Mutations in a nanobody directed at a Diabrotica fatty acid-binding protein

The nanobody covered a mixed surface on the liver-like fatty acid-binding protein of Diabrotica: hydrophobic helical residues and the loop after them, strands bearing charged and polar side chains, and a second loop with a methionine. All structures and changes in binding described here came from computational prediction, and none was measured.

Target sequence: MIPSGSYTVSDKGTFQDYLKAIGYSGDVVIFTLDVIHDGDRFTINEKHGDRVKSTTFTVGEEFDEIIMGKPVPSMASIDNDTLTIKNGDTTKTFTVTPTGLEILYKTQNASGTLIFKKD

Starting binder: QVQLQESGGGLVQAGGSLRLSCAASGNTSRINFMGWYRQAPGKEREFVAGIDVFVGTLYADSVKGRFTISRDNAKNTVYLQMNSLKPEDTAVYYCAVEVASDTPGGSNKAYWGQGTQVTVSS

Residues were numbered sequentially along each chain, without an antibody numbering scheme. Each variant was made from the best design so far, the incumbent, and all mutations were in the binder.

The first variant was F33W+L58W+Y59Q. Binder F33 had rested on target M68 and G69, L58 on M68, and Y59 had grazed target G23 to S25. Predicted recognition of the target was far poorer. W33 kept its partners and W58 added target I22, G23 and Y24, but binder V55 lost its backbone hydrogen bond with target D27. The added bulk may have displaced CDR2.

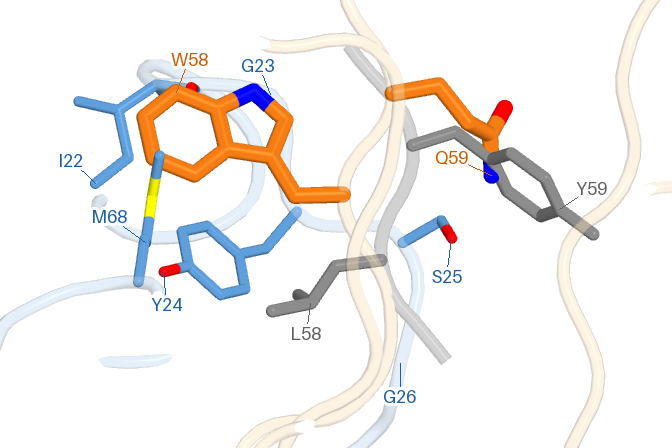
L58W and Y59Q near target I22 to G26 and M68, with old side chains gray, new ones orange and target residues blue. Each close-up shows one of several predicted models, with close polar atoms joined by dashes; the text counts only contacts that most of the models share.

V55F changed a CDR2 valine that lay against target G26 and bonded to the D27 backbone. It rendered the binder more potent in the prediction and was carried forward. The phenylalanine kept that bond and reached target F15 and V28, probably burying hydrophobic surface that valine was too short to cover.

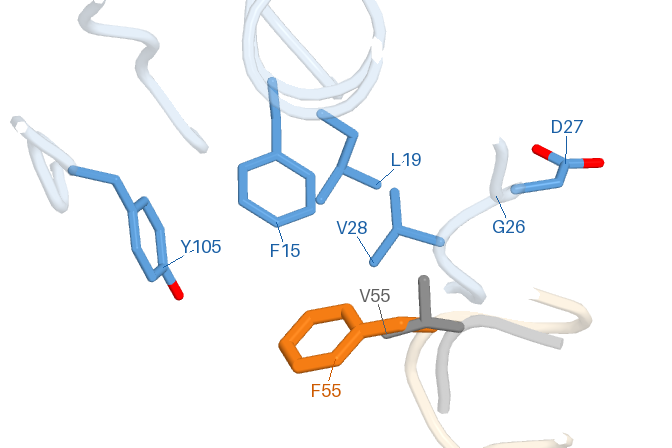
V55F among target F15, L19, D27 and V28.

N108D altered a CDR3 residue that touched target K53 and I66 and hydrogen-bonded to the S54 backbone. Predicted binding rose, and the variant became the incumbent. Aspartate retained the K53 and S54 contacts but left I66. Its negative charge plausibly suited the lysine, although no salt bridge was seen.

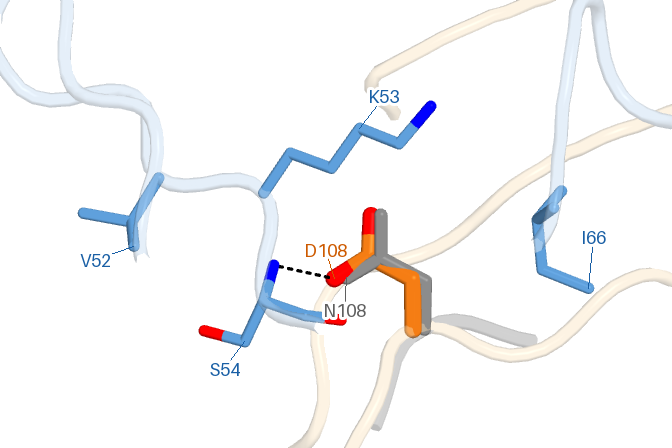
N108D beside target K53, S54 and I66.

F33W, now alone, enlarged the CDR1 ring lying on target M68 and G69. Of the two designs, the incumbent was the better predicted binder. Tryptophan met the same residues, while binder A110 lost target P71, suggesting that the larger ring shifted the fit without finding new partners.

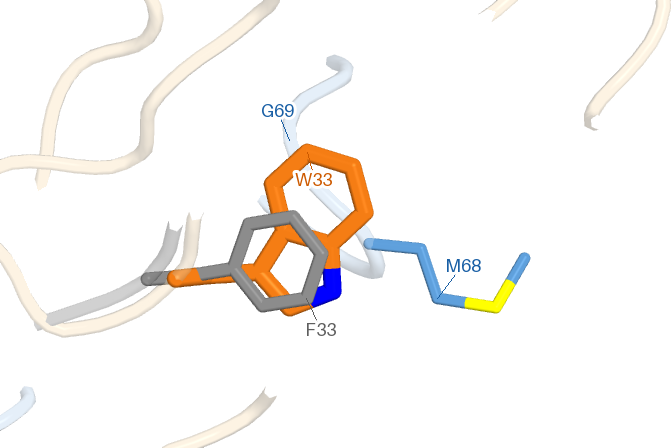
F33W against target M68 and G69.

N32S shortened a CDR1 side chain that hydrogen-bonded to the backbone of target V52. The variant was predicted to bind about as tightly as the incumbent, which was retained. Serine only brushed target V52 and K53, so the bond seemed dispensable, or was offset by new packing of binder A100 on V52.

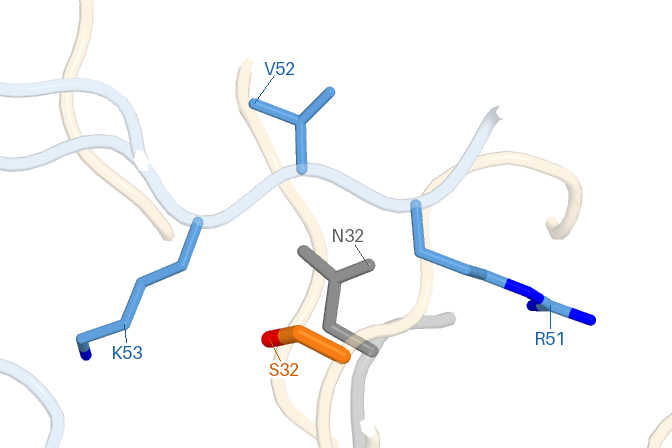
N32S near target R51, V52 and K53.

F54P removed a CDR2 ring that contacted target V29, F31, E46, K47, H48 and K53, at a position whose backbone also bonded to V29. Computed recognition was essentially intact, and the incumbent stayed. Proline touched only F31 and E46. New backbone bonds from binder Y59 and D61 to target S25 and G23 may have compensated.

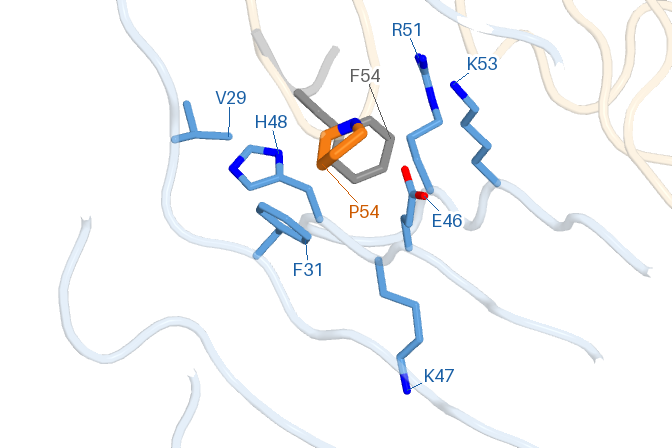
F54P among target V29, F31, E46 and H48.

D52Y+F54R+G106I replaced the same ring, along with D52, which had no steady contact, and G106, which skimmed target S54 and T56. The combination left the binder far less potent in the model. Y52 reached target M68, R54 formed a salt bridge with target E46, and I106 remained marginal. Burying a charge or crowding M68 could have been costly, but these effects were not separated.

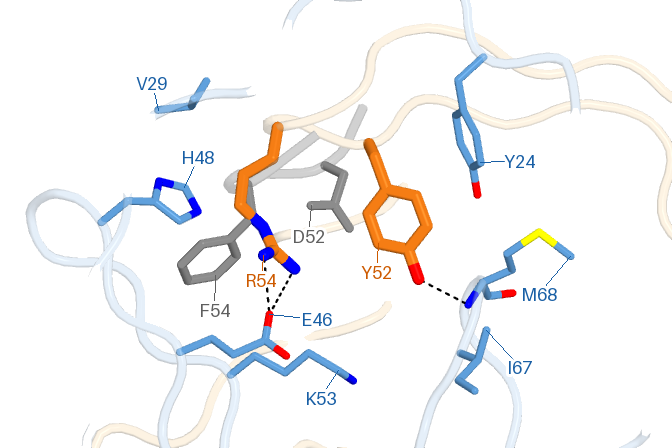
F54R and D52Y with target V29, E46, H48 and M68.

In N32E+F55I+S107R, the original N32 and S107 had bonded to the backbones of target V52 and T56, and F55 had lain on target F15 and V28. Modelled binding dropped sharply. E32 now leaned on target K53, but both hydrogen bonds were gone, and I55 kept only the backbone bond to target D27. The losses probably added up.

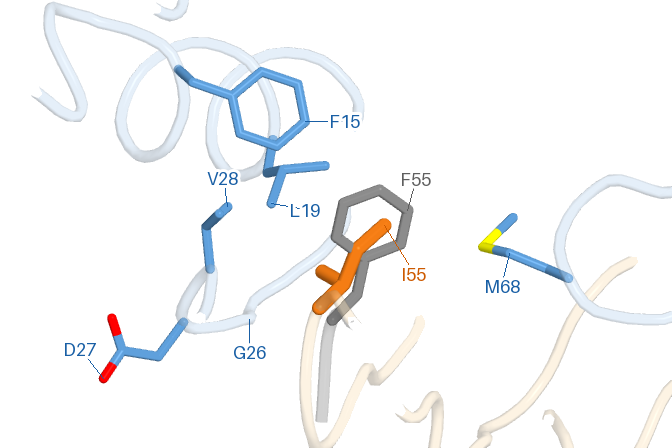
F55I near target F15, D27 and V28.

N32W+F55I+G106R again changed the binder's partners for target V52, F15 and V28, this time with the glycine near target S54 and T56. The incumbent was by far the better predicted binder. W32 rested on target K53, I55 made only glancing contacts, and R106 found no steady partner. Loss of the ring at position 55 was a plausible contributor.

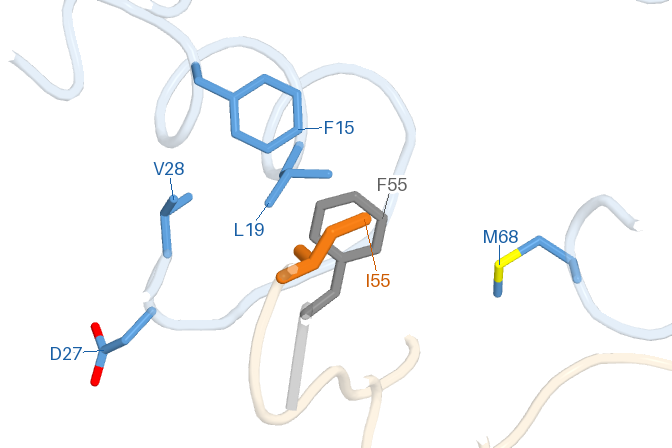
F55I with target F15, L19, V28 and M68.

D52L+S107L+D108N involved the unengaged D52 and the CDR3 residues bonded to the backbones of target T56 and S54. The variant was expected to bind far more loosely. L52 touched target M68, L107 lost its contact, and N108 kept its side-chain bond to S54 but lost the backbone pairing. CDR3 had apparently loosened from the target strand.

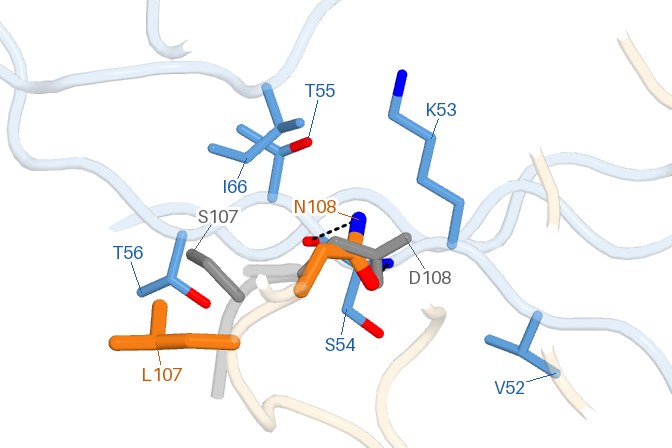
D108N and S107L along target V52 to T56.

G56H+E98V+A110V came next. Binder G56 had grazed target D27, E98 had formed a salt bridge with target K53 and touched I66, and A110 had sat against target I66 and P71. Predicted recognition was far poorer. The complex could not be placed reliably, so its contacts offered no explanation, though removing the charge that paired with K53 was one possible cause.

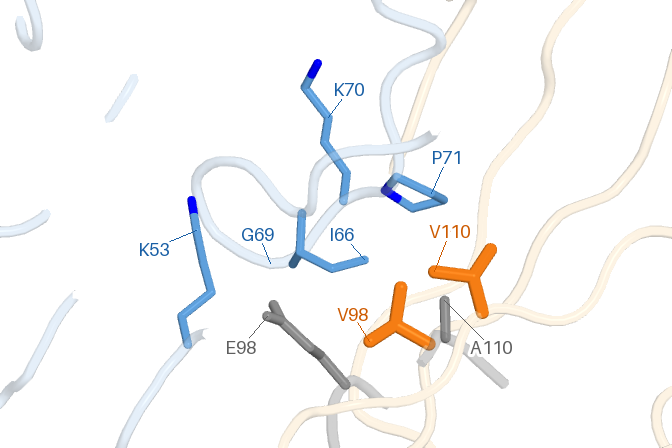
E98V and A110V with target K53, I66 and P71.

I31V+N32Q+S107N made conservative changes to residues hydrogen-bonded to target R51, V52 and T56, respectively. Together they made the binder far less potent in the prediction. Q32 and N107 kept their bonds, whereas V31 lost its own and binder F54 stopped packing against target V29. These modest differences did not readily explain so large a decline.

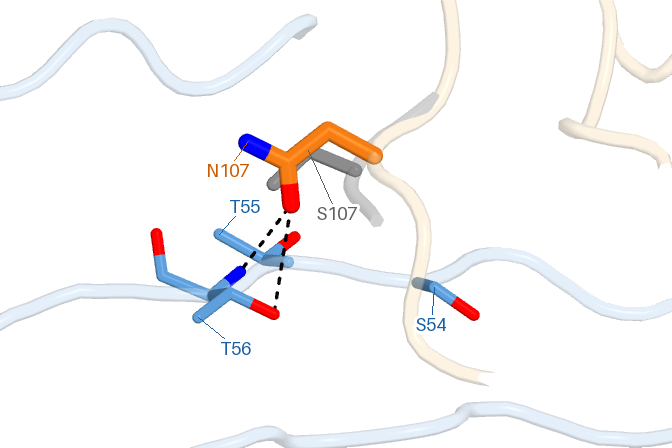
S107N beside target S54, T55 and T56.

F55S put a small polar residue in place of the ring on target F15 and V28. Computed binding dropped. Serine touched target Y24 instead and lost the backbone bond with D27. This single mutation supported the inference that the hydrophobic patch preferred a large nonpolar partner.

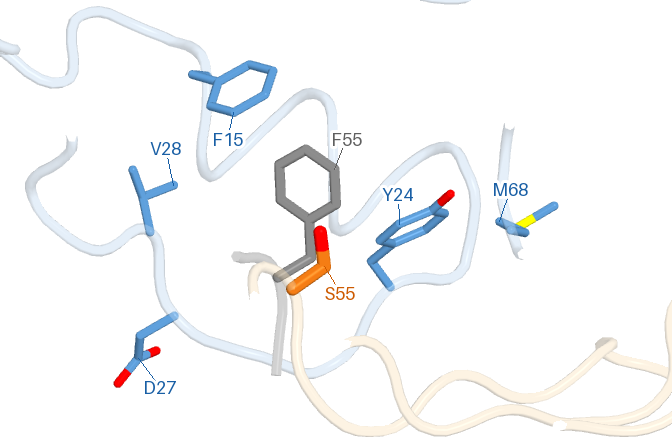
F55S among target F15, Y24, D27 and V28.

In I31P+T57M+D102S, the I31 backbone had bonded to target R51, T57 had brushed target S25 and G26, and D102 had lacked a steady contact. Of the two designs, the variant was the better predicted binder, and all three mutations were kept. P31 preserved the R51 bond, M57 paired with the S25 backbone, and S102 remained free. That pairing, or a proline-stiffened CDR1, may have helped, but no mutation was tested alone.

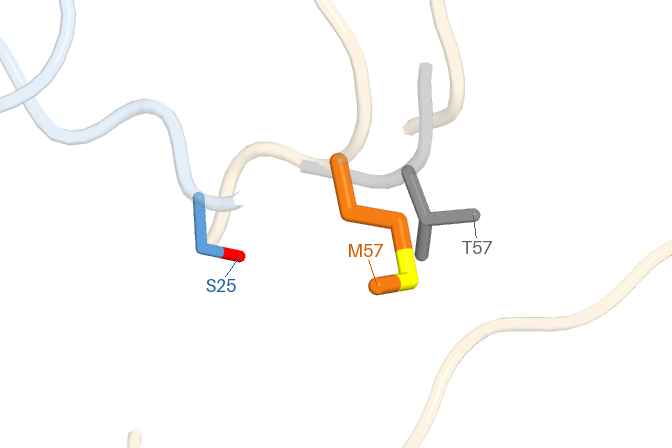
T57M beside target S25.

R30Y+F33L+G105S altered R30, which lay against target R51 and bonded to it through its backbone despite their like charges, F33 on target M68 and G69, and G105, whose backbone bonded to target T56. The variant was predicted to bind far more loosely. No dependable arrangement of the complex emerged, leaving the cause unresolved.

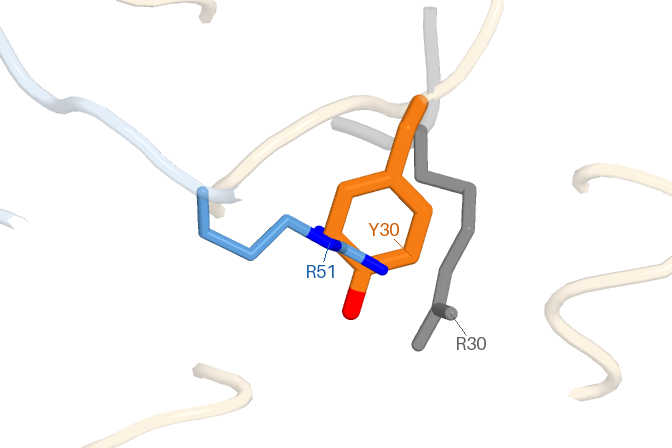
R30Y near target R51, with the variant laid onto the earlier design's pose.

D108N, on its own, restored the amide at the position touching target K53 and S54. Predicted recognition was poorer. Asparagine made the same local contacts, although some elsewhere lapsed, including the bond from binder G106 to target T56. Agreement with the earlier forward mutation suggested that the negative charge mattered.

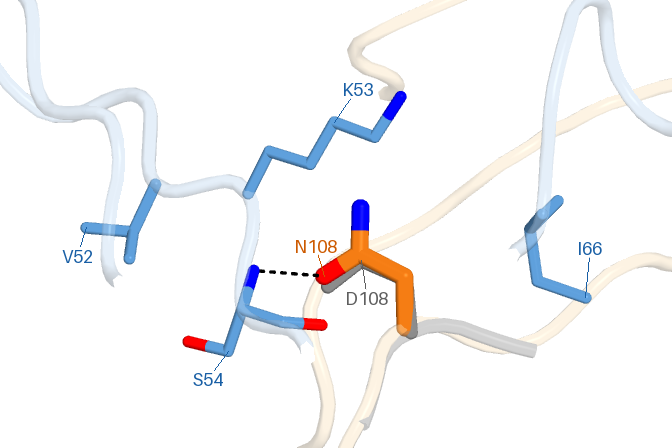
D108N beside target K53, S54 and I66.

The best design overall carried I31P+V55F+T57M+D102S+N108D. It was predicted to bind far better than the starting nanobody, with a confidently modelled interface.

Final binder: QVQLQESGGGLVQAGGSLRLSCAASGNTSRPNFMGWYRQAPGKEREFVAGIDVFFGMLYADSVKGRFTISRDNAKNTVYLQMNSLKPEDTAVYYCAVEVASSTPGGSDKAYWGQGTQVTVSS

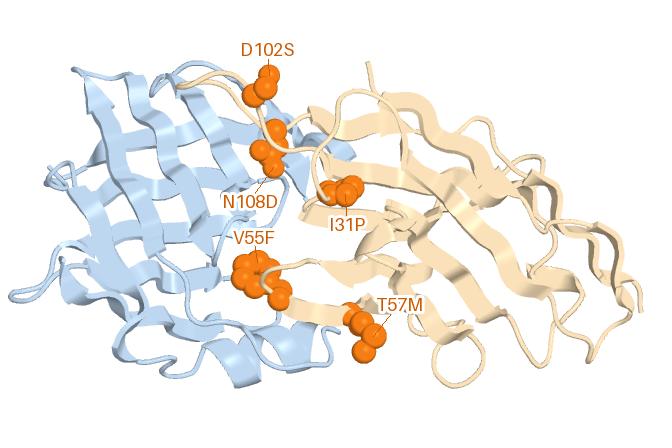
The final complex, with the target pale blue, the binder pale orange and side chains that differ from the start as orange spheres.

The predictions favored a large hydrophobic ring at binder position 55, where phenylalanine finally covered target F15, L19, Y24 and V28, and an acid at position 108, joining binder E98 around target K53. The favored design also held the target backbone through binder N32, M57, S107 and D108, and covered target M68 with binder F33, F47 and L58. Binder F54 made broad contacts yet tolerated proline, and position 32 tolerated serine.

The single changes to avoid, according to the predictions, were tryptophan at binder position 33, serine or valine at 55, and asparagine at 108. Combinations that put bulky residues at 52 or 58, placed isoleucine at 55, or removed the bonding side chains of E98 or S107 were strongly disfavored, although the share of each mutation remained unknown.